# An antibody Fv against a Rhizobiaceae DUF982 protein

The starting design is an antibody Fv that sits across helices and an adjoining loop of its target, a DUF982 domain-containing protein from Rhizobiaceae.

Target sequence: MLVNRWEKPLILERDGLRVTITSTEEGVNWLAHEPGQANQAWQHAWQTCRAVHEGRLPAEEARSAVLLAAANRRH

Starting design: VH: EVQLVQSGAEVKKPGESLKISCKGSGYTFTDGWIAWVRQMPGKGLEWMGMIIPYFLMARYSPSFQGQVTISADKSITTAYLQWSSLKASDTAMYYCARTMEINNRTLAYWGQGTLVTVSS VL: DIVMTQTPLSSPVTLGQPASISCRSSQSLDYDEDDIELSWLQQRPGQPPRLLIYKASDRASGVPDRFSGSGAGTDFTLKISRVEAEDVGVYYCMQVYKLPQTFGGGTKVEIK

Here is the predicted structure of the unmutated complex.
Amino acid sequence: MLVNRWEKPLILERDGLRVTITSTEEGVNWLAHEPGQANQAWQHAWQTCRAVHEGRLPAEEARSAVLLAAANRRH
Amino acid sequence: EVQLVQSGAEVKKPGESLKISCKGSGYTFTDGWIAWVRQMPGKGLEWMGMIIPYFLMARYSPSFQGQVTISADKSITTAYLQWSSLKASDTAMYYCARTMEINNRTLAYWGQGTLVTVSS
Amino acid sequence: DIVMTQTPLSSPVTLGQPASISCRSSQSLDYDEDDIELSWLQQRPGQPPRLLIYKASDRASGVPDRFSGSGAGTDFTLKISRVEAEDVGVYYCMQVYKLPQTFGGGTKVEIK
């Protein structure tokens, strides 16, 4: 599914390297590589990405949720 | 009860293609990730990659990127591992394993294994 | 990639005696104090791997309490308090901290 692009990309960091994320699918990929899936922000982002994939929420909701998950990571 | 049932043993020649399967049951198929793990004869375990069935998204260990394809068919709750051209060095036992939970990547449920033998 | 190093390679043990297996990771596996992303697997001869321990110290369902896991950061230990004949096999540590997931080289436990 490639229909869930975001108007503004997210620019995130992993292991000191910049990672640019432009869609819900790329957000799912970023979440899959994150440790600590028990974290509530991660779980919320995962469920939001699912809802967007199913057409129940706009793609920008996934962008916001992934950003929140990145902001709440512990290390 | 979560079960992963793999396809039967294969005897193949170098250059042949192969697709082996891992059928999940006893759970909602999209609620867990399926990993593939290789064990060469007399050797340890190697994580090859995984599929996230909800999104049909596969991720690979760098060692296996481009060497195999991991896929799934949600309608029959089955994950696949496939080669376009087998080598003798692909002779191994191949396991599928499911994560404990959607939010816990511990490999808690294991298939019985599929022995693949590649020889002239 | 996170490198997992296990010692010893082989652990011959007298029936009823303890066994101890070490695993070291090339980077910390602590997500936080209560979420250490290390697992231990048992592989009996001719069988698929079986989950024993997750989160460094939590026993999986059905695993006897003679198995215990400990450790944090980069150093981890699996202990079997009294080895039984059914414990013969190879034990692997595995990190689930990040992709790709990786295994230690394995430790063979056998009765001498």
């Amino acid at each position: 599914m490639l229909v869930n692009r975001w108007e503004k990309p997210l620019i995130l960091e992993r292991d000191g390297l910049r990672v640019t994320i432009t869609s819900t699918e790329e957000g799912v990929n970023w979440l899959a590589h994150e440790p600590g899936q028990a974290n509530q922000a991660w779980q919320h982002a995962w469920q939001t990405c699912r809802a967007v994939h199913e057409g129940r929420l706009p793609a920008e909701e996934a962008r916001s949720a992934v950003l929140l998950a990145a902001a709440n990571r512990r290390h | 009860e979560v079960q992963l049932v793999q396809s039967g043993a294969e005897v193949k020649k170098p250059g042949e293609s192969l697709k082996i399967s891992c059928k999940g049951s006893g759970y909602t198929f999209t609620d867990g990730w399926i990993a593939w793990v290789r064990q060469m004869p007399g050797k340890g375990l190697e994580w090859m990659g995984m599929i996230i069935p909800y999104f049909l998204m596969a991720r690979y260990s760098p060692s296996f990127q481009g060497q195999v394809t991991i896929s799934a068919d949600k309608s029959i709750t089955t994950a696949y591992l496939q080669w376009s051209s087998l080598k003798a060095s692909d002779t191994a036992m191949y396991y599928c394993a499911r994560t404990m939970e959607i939010n816990n990547r511990t490999l808690a449920y294991w298939g019985q294994g599929t022995l693949v033998t590649v020889s002239s | 990639d996170i490198v997992m190093t296990q010692t010893p390679l082989s652990s011959p043990v007298t029936l009823g005696q303890p066994a101890s297996i070490s695993c070291r990771s090339s980077q910390s596996l602590d997500y936080d104090e209560d979420d250490i992303e290390l697992s231990w697997l048992q592989q009996r001869p001719g069988q698929p791997p079986r989950l024993l321990i997750y989160k460094a110290s939590d026993r999986a369902s059905g695993v006897p309490d003679r198995f215990s896991g400990s450790g944090a950061g980069t150093d981890f230990t699996l202990k079997i308090s009294r080895v039984e004949a059914e414990d013969v096999g190879v034990y692997y540590c595995m990190q689930v901290y990040k992709l790709p997931q990786t295994f230690g080289g394995g430790t063979k436990v056998e009765i001498k």

Numbering runs sequentially along each chain, without an antibody numbering scheme. Heavy-chain CDR-H1 and CDR-H2 cover the helical face around target Trp46 and Arg50, while CDR-H3 and the light chain meet the target loop from Glu34 to Gln37. Every structure and every effect on binding here is a computational prediction, and none has been measured.

## The target loop and the neighbouring helices

Does swapping heavy-chain arginine 105 to methionine make the binder stick better?

Prediction: No, it makes binding far worse. Arg105 hydrogen-bonds to target Gln37 and to the backbone of target Ala32 and Glu34. Methionine cannot donate such bonds, a likely cause, although the mutant cannot be placed reliably on the target.

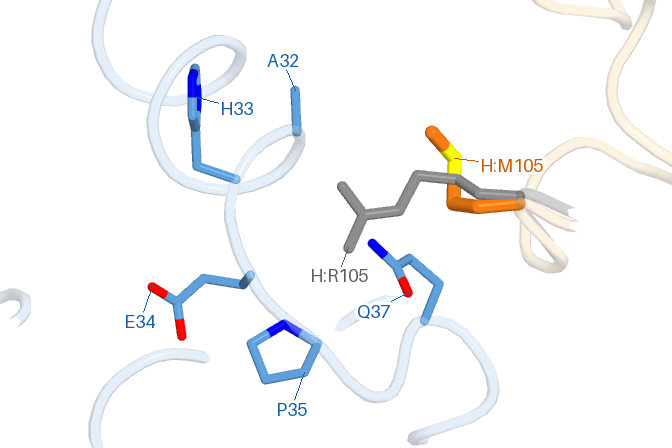
Heavy-chain arginine 105 (gray) to methionine (orange), with target Ala32, Glu34 and Gln37 among the residues in blue. In every panel, a dashed line is a polar contact in that particular model; a bond that most other predictions lack is treated as absent in the text.

Does swapping light-chain aspartate 35 to serine weaken the interaction?

Prediction: No, it is essentially unaffected. Asp35 only grazes target Gly36 and Ala38, and serine makes no lasting contact, so little seems to be at stake. The swap is not kept.

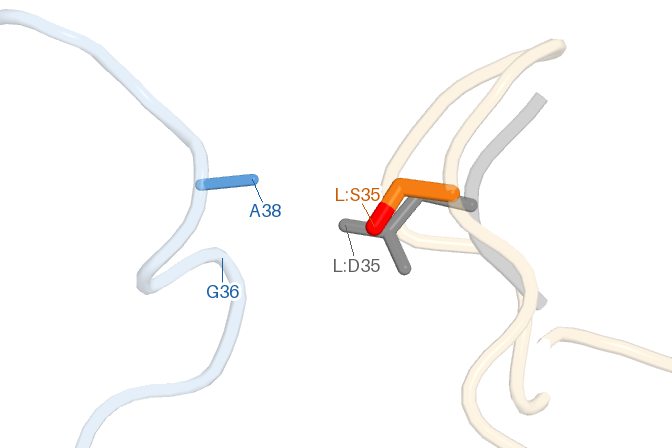
Light-chain aspartate 35 to serine, with target Gly36 and Ala38.

Does swapping heavy-chain tryptophan 33 to valine raise, lower or preserve binding?

Prediction: It lowers it sharply. Trp33 lies against target Ala32 and Trp46, and the mutant has no dependable pose. Valine is hydrophobic too, but probably too small to replace the broad ring.

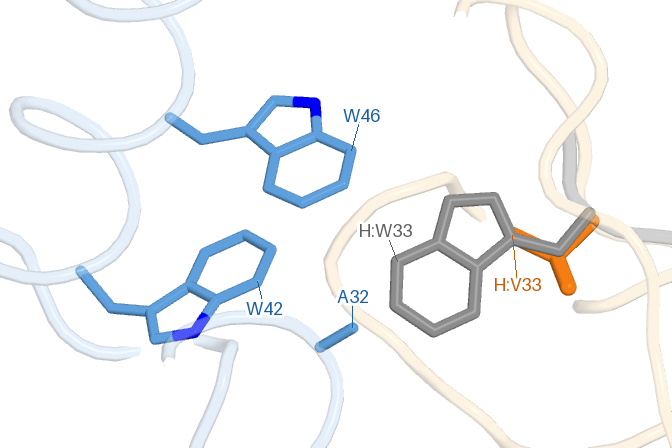
Heavy-chain tryptophan 33 to valine, with target Ala32, Trp42 and Trp46.

Is light-chain lysine 98 to arginine a gain or a loss for binding?

Prediction: Seemingly neither. Both positive side chains form a salt bridge with target Asp15. Arginine also touches target Arg14, and light-chain Glu37 now meets target Pro35, without evident benefit. Lysine stays.

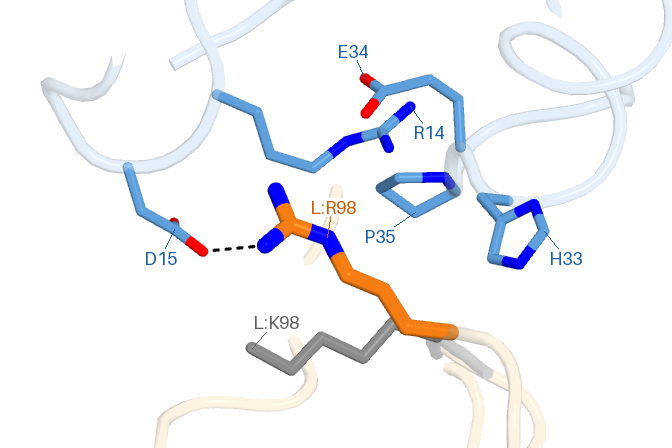
Light-chain lysine 98 to arginine, with target Arg14 and Asp15.

Do light-chain tyrosine 31 to histidine and glutamate 37 to leucine together improve or spoil binding?

Prediction: They seem to do neither. Histidine keeps the packing against target Pro35 and Gly36 but loses target Arg74. Leucine gives up glutamate's hydrogen bond to the Gly36 backbone and only brushes the loop. The contacts do not explain why these losses are tolerated, and neither swap is kept.

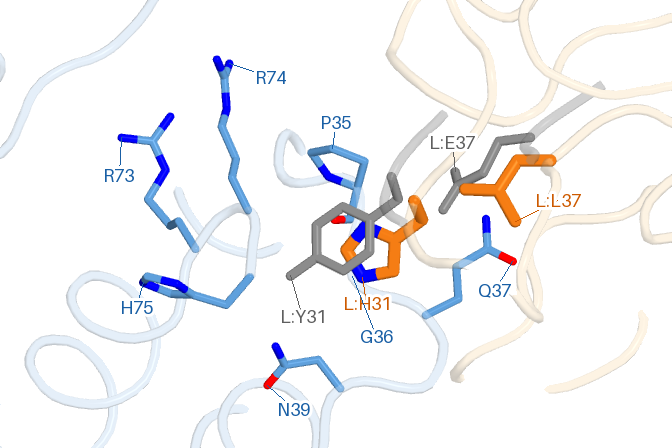
Light-chain tyrosine 31 to histidine and glutamate 37 to leucine, with target Pro35, Gly36, Gln37 and Arg74.

Does swapping heavy-chain arginine 105 to histidine strengthen the binder's hold?

Prediction: No, binding gets weaker. The mutant's placement is uncertain. Histidine can donate hydrogen bonds, but it is shorter and mostly neutral, so it probably cannot reproduce arginine's bonds to the target backbone.

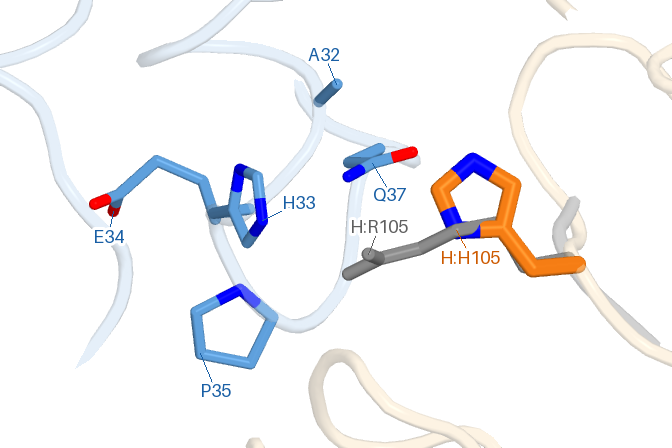
Heavy-chain arginine 105 to histidine, with target Ala32, Glu34 and Gln37.

Do heavy-chain asparagine 104 to lysine and light-chain glutamate 37 to tyrosine together make the binder stick better?

Prediction: Yes, they improve binding greatly. Where Asn104 has no stable contact, Lys104 rests against target Trp46 and hydrogen-bonds through its own backbone to target Gln37. Tyr37 keeps glutamate's bond to the target Gly36 backbone, adds one to the Gln37 backbone and packs against Pro35, a good partner for an aromatic ring.

Nearby, heavy-chain Arg105 and light-chain Tyr31 gain bonds to the backbone of target His33 and Arg74, respectively, while heavy-chain Ile102 and Asn103 lose some packing. A closer fit around the loop may explain the gain, but neither swap can take the credit alone. Both carry forward in the best design so far.

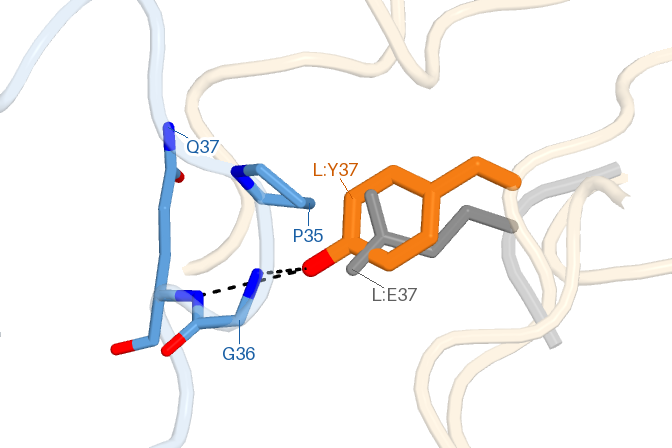
Light-chain glutamate 37 to tyrosine, with target Pro35, Gly36 and Gln37.

## Around target Arg50 and Pro35

Does swapping heavy-chain aspartate 31 to tryptophan weaken the interaction?

Prediction: Yes, severely. Asp31 forms a salt bridge with target Arg50. Tryptophan removes the charge and adds bulk, and either could be responsible, since the mutant has no trustworthy pose to inspect.

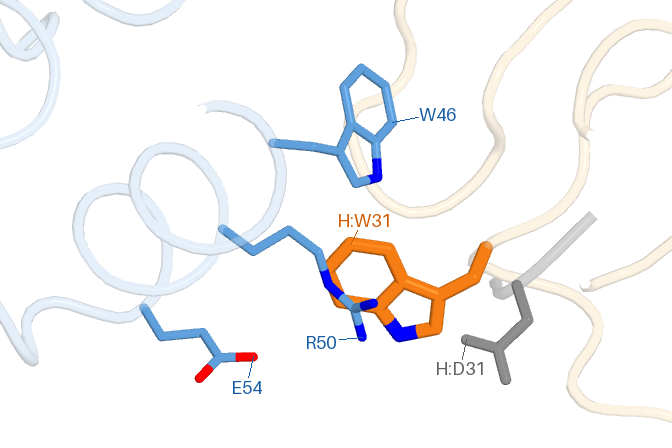
Heavy-chain aspartate 31 to tryptophan, overlaid on the earlier design's pose, with target Trp46, Arg50 and Glu54.

Does swapping heavy-chain tyrosine 54 to phenylalanine raise, lower or preserve binding?

Prediction: It raises it. Both rings lie against target Arg50, His53 and Glu54, but phenylalanine lacks the hydroxyl that bonds to that glutamate. The contacts alone do not explain the gain; perhaps the bond fails to repay the cost of stripping water from the hydroxyl. This mutant becomes the best design so far.

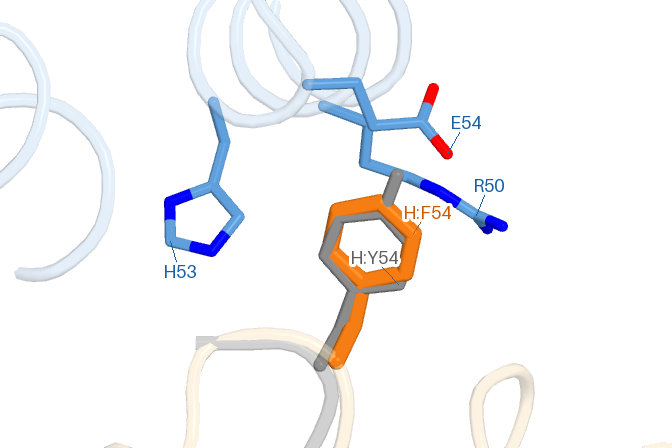
Heavy-chain tyrosine 54 to phenylalanine, with target Arg50, His53 and Glu54.

Is light-chain tyrosine 31 to histidine, on its own, a gain or a loss?

Prediction: Seemingly a loss. Histidine still meets target Pro35 and Gly36, but gives up both the packing against target Arg74 and the bond to its backbone. The starting design lacks that bond, which may be why it tolerates this swap as part of a pair.

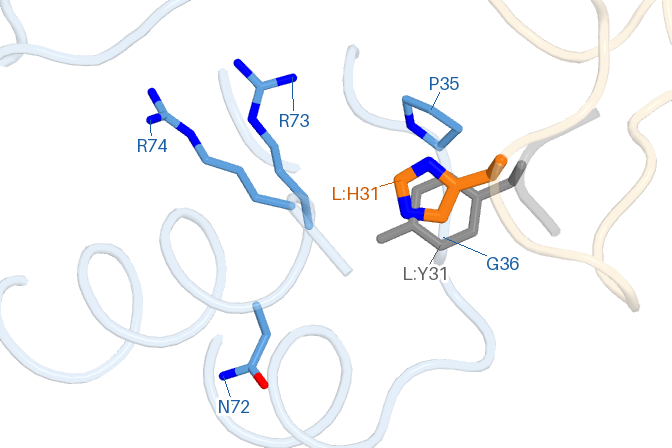
Light-chain tyrosine 31 to histidine, with target Pro35, Gly36 and Arg74.

Does swapping heavy-chain phenylalanine 54 to glutamate tend to improve or spoil binding?

Prediction: It tends to spoil it. The glutamate forms a salt bridge with target Arg50 and a hydrogen bond to target Trp46, and heavy-chain Thr30 also bonds to Arg50. These polar gains apparently cannot replace the ring's packing against target His53 and Glu54.

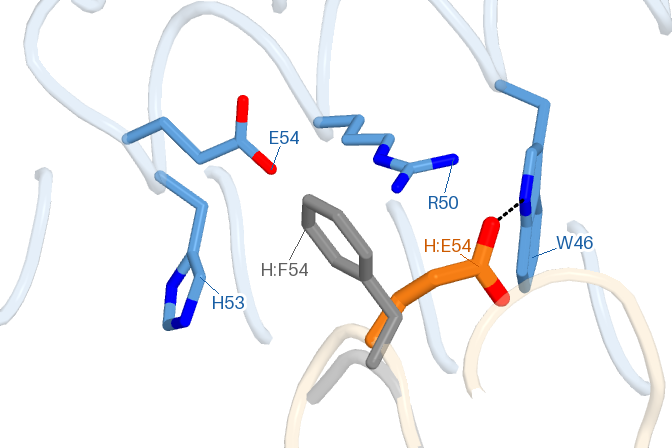
Heavy-chain phenylalanine 54 to glutamate, with target Trp46, Arg50, His53 and Glu54.

## From target Val28 to Gln37

Do heavy-chain aspartate 31 to asparagine and arginine 105 to leucine together strengthen the binder's hold?

Prediction: No, binding gets much weaker. Asparagine reduces the salt bridge with target Arg50 to a hydrogen bond. Leucine still touches target Gln37 but loses the bonds to the backbone of target Ala32, His33 and Glu34. This mutant alone cannot separate the two effects.

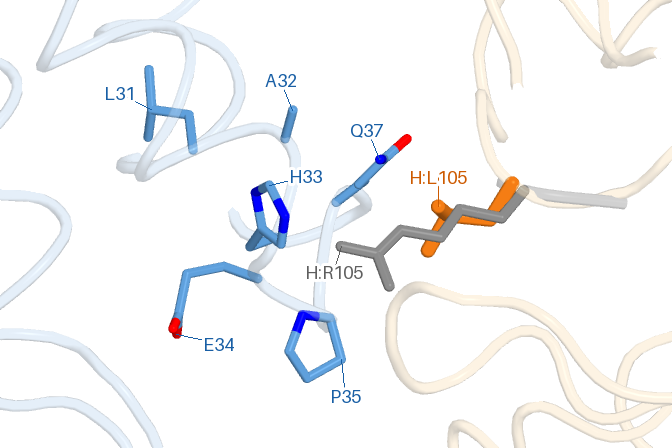
Heavy-chain arginine 105 to leucine, with target Ala32, His33, Glu34 and Gln37.

Does swapping light-chain tyrosine 37 to valine make the binder stick better?

Prediction: No, it makes binding worse. Valine scarcely reaches target Pro35 and has no hydroxyl to offer the loop backbone. Light-chain Tyr31 trades target Arg74 for a bond to target Glu34, and light-chain Asp32 loses its salt bridge with Arg74. This suggests that Tyr37 also helps position its neighbours.

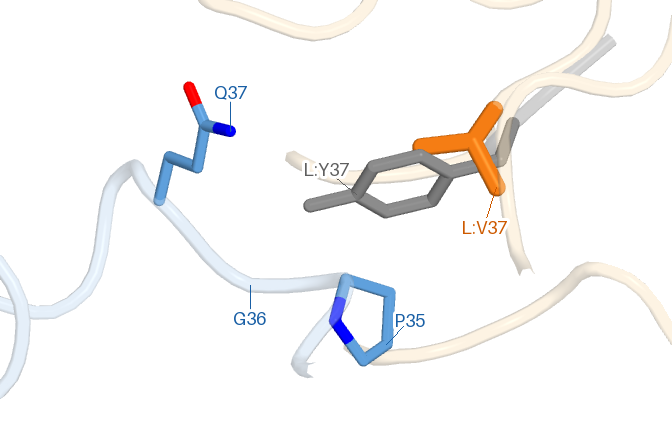
Light-chain tyrosine 37 to valine, with target Pro35, Gly36 and Gln37.

Does swapping heavy-chain methionine 57 to tyrosine weaken the interaction?

Prediction: Yes, by a wide margin. Met57 nestles against target Val28 and Asn29. Tyrosine keeps Asn29 and adds a hydrogen bond to it, but loses Val28. A flexible, nonpolar side chain probably fits this helical surface better than a rigid ring.

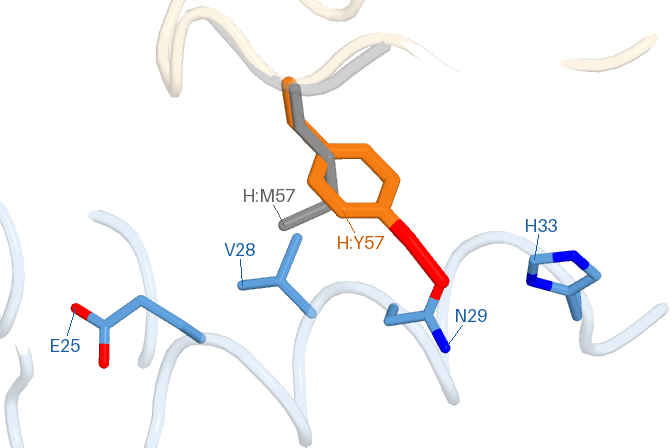
Heavy-chain methionine 57 to tyrosine, with target Val28 and Asn29.

Does heavy-chain arginine 105 to leucine, by itself, raise, lower or preserve binding?

Prediction: It lowers it. Contact with target Gln37 survives, but arginine's bonds to the target backbone disappear, as does the bond from light-chain Tyr37 to Gln37. The drop is smaller than when heavy-chain Asp31 also becomes asparagine, which suggests that the aspartate's charge matters too.

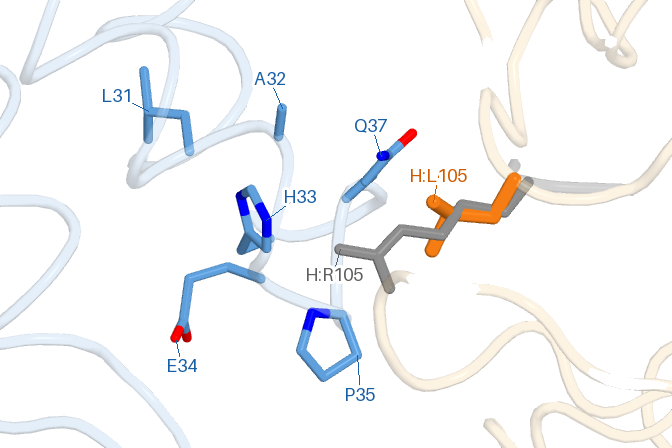
Heavy-chain arginine 105 to leucine, with target Ala32, His33, Glu34 and Gln37.

## The helix carrying target Trp46 and Arg50

Is heavy-chain phenylalanine 54 to arginine a gain or a loss?

Prediction: Seemingly a large loss. The arginine forms a salt bridge with target Glu54, but leaves target His53 and brings a positive charge close to target Arg50. Heavy-chain Asp31 also loses its salt bridge with Arg50. Repulsion and lost packing plausibly outweigh the new pairing.

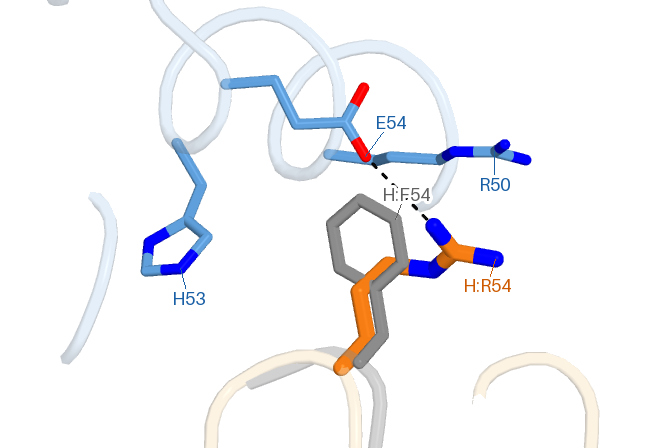
Heavy-chain phenylalanine 54 to arginine, with target Arg50, His53 and Glu54.

Do heavy-chain threonine 30 to aspartate and tryptophan 33 to valine together improve or spoil binding?

Prediction: They spoil it badly. Threonine and aspartate both merely skim target Arg50, while valine loses tryptophan's packing against target Ala32 and Trp46. New bonds from the heavy-chain Phe54 backbone to target His53 and from heavy-chain Asn103 to target Gln37 do not appear to compensate. Valine is the likelier cause, given its effect alone in the starting design.

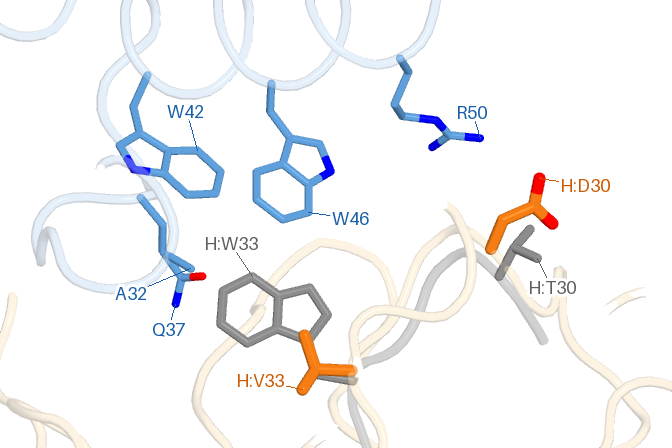
Heavy-chain threonine 30 to aspartate and tryptophan 33 to valine, with target Ala32, Trp46 and Arg50.

## The whole interface

The best design overall carries heavy-chain tyrosine 54 to phenylalanine, heavy-chain asparagine 104 to lysine and light-chain glutamate 37 to tyrosine. It is predicted to bind far better than the starting design, with a confidently modelled interface.

Final design: VH: EVQLVQSGAEVKKPGESLKISCKGSGYTFTDGWIAWVRQMPGKGLEWMGMIIPFFLMARYSPSFQGQVTISADKSITTAYLQWSSLKASDTAMYYCARTMEINKRTLAYWGQGTLVTVSS VL: DIVMTQTPLSSPVTLGQPASISCRSSQSLDYDEDDIYLSWLQQRPGQPPRLLIYKASDRASGVPDRFSGSGAGTDFTLKISRVEAEDVGVYYCMQVYKLPQTFGGGTKVEIK

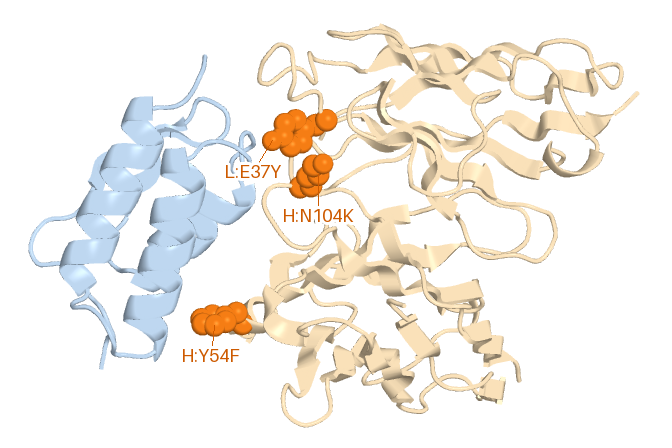
The final complex, with the target pale blue, the binder pale orange and the side chains that differ from the start as orange spheres.

On the target's helices, the predictions favor broad, largely nonpolar packing from the heavy chain: Trp33 against target Ala32 and Trp46, Phe54 against target Arg50 and His53, and flexible Met57 against target Val28. They also favor a negative charge at heavy-chain position 31, opposite target Arg50. Heavy-chain Ile52, Phe55 and Arg59 contact this face too, but are untested.

Along the target loop, they favor side chains long enough to hydrogen-bond to its backbone: heavy-chain Arg105 and light-chain Tyr37, the latter introduced together with heavy-chain Lys104. Light-chain Tyr31 and Asp32 extend the interface to target Arg74, while light-chain positions 35 and 98 tolerate the modest swaps tried.

The predictions argue against shrinking heavy-chain Trp33 or the final design's light-chain Tyr31 and Tyr37, and against replacing heavy-chain Arg105. They also disfavor either charge at heavy-chain position 54 and bulky rings at heavy-chain positions 31 and 57. On these helices, they favor keeping existing packing over trading it for a new hydrogen bond or salt bridge.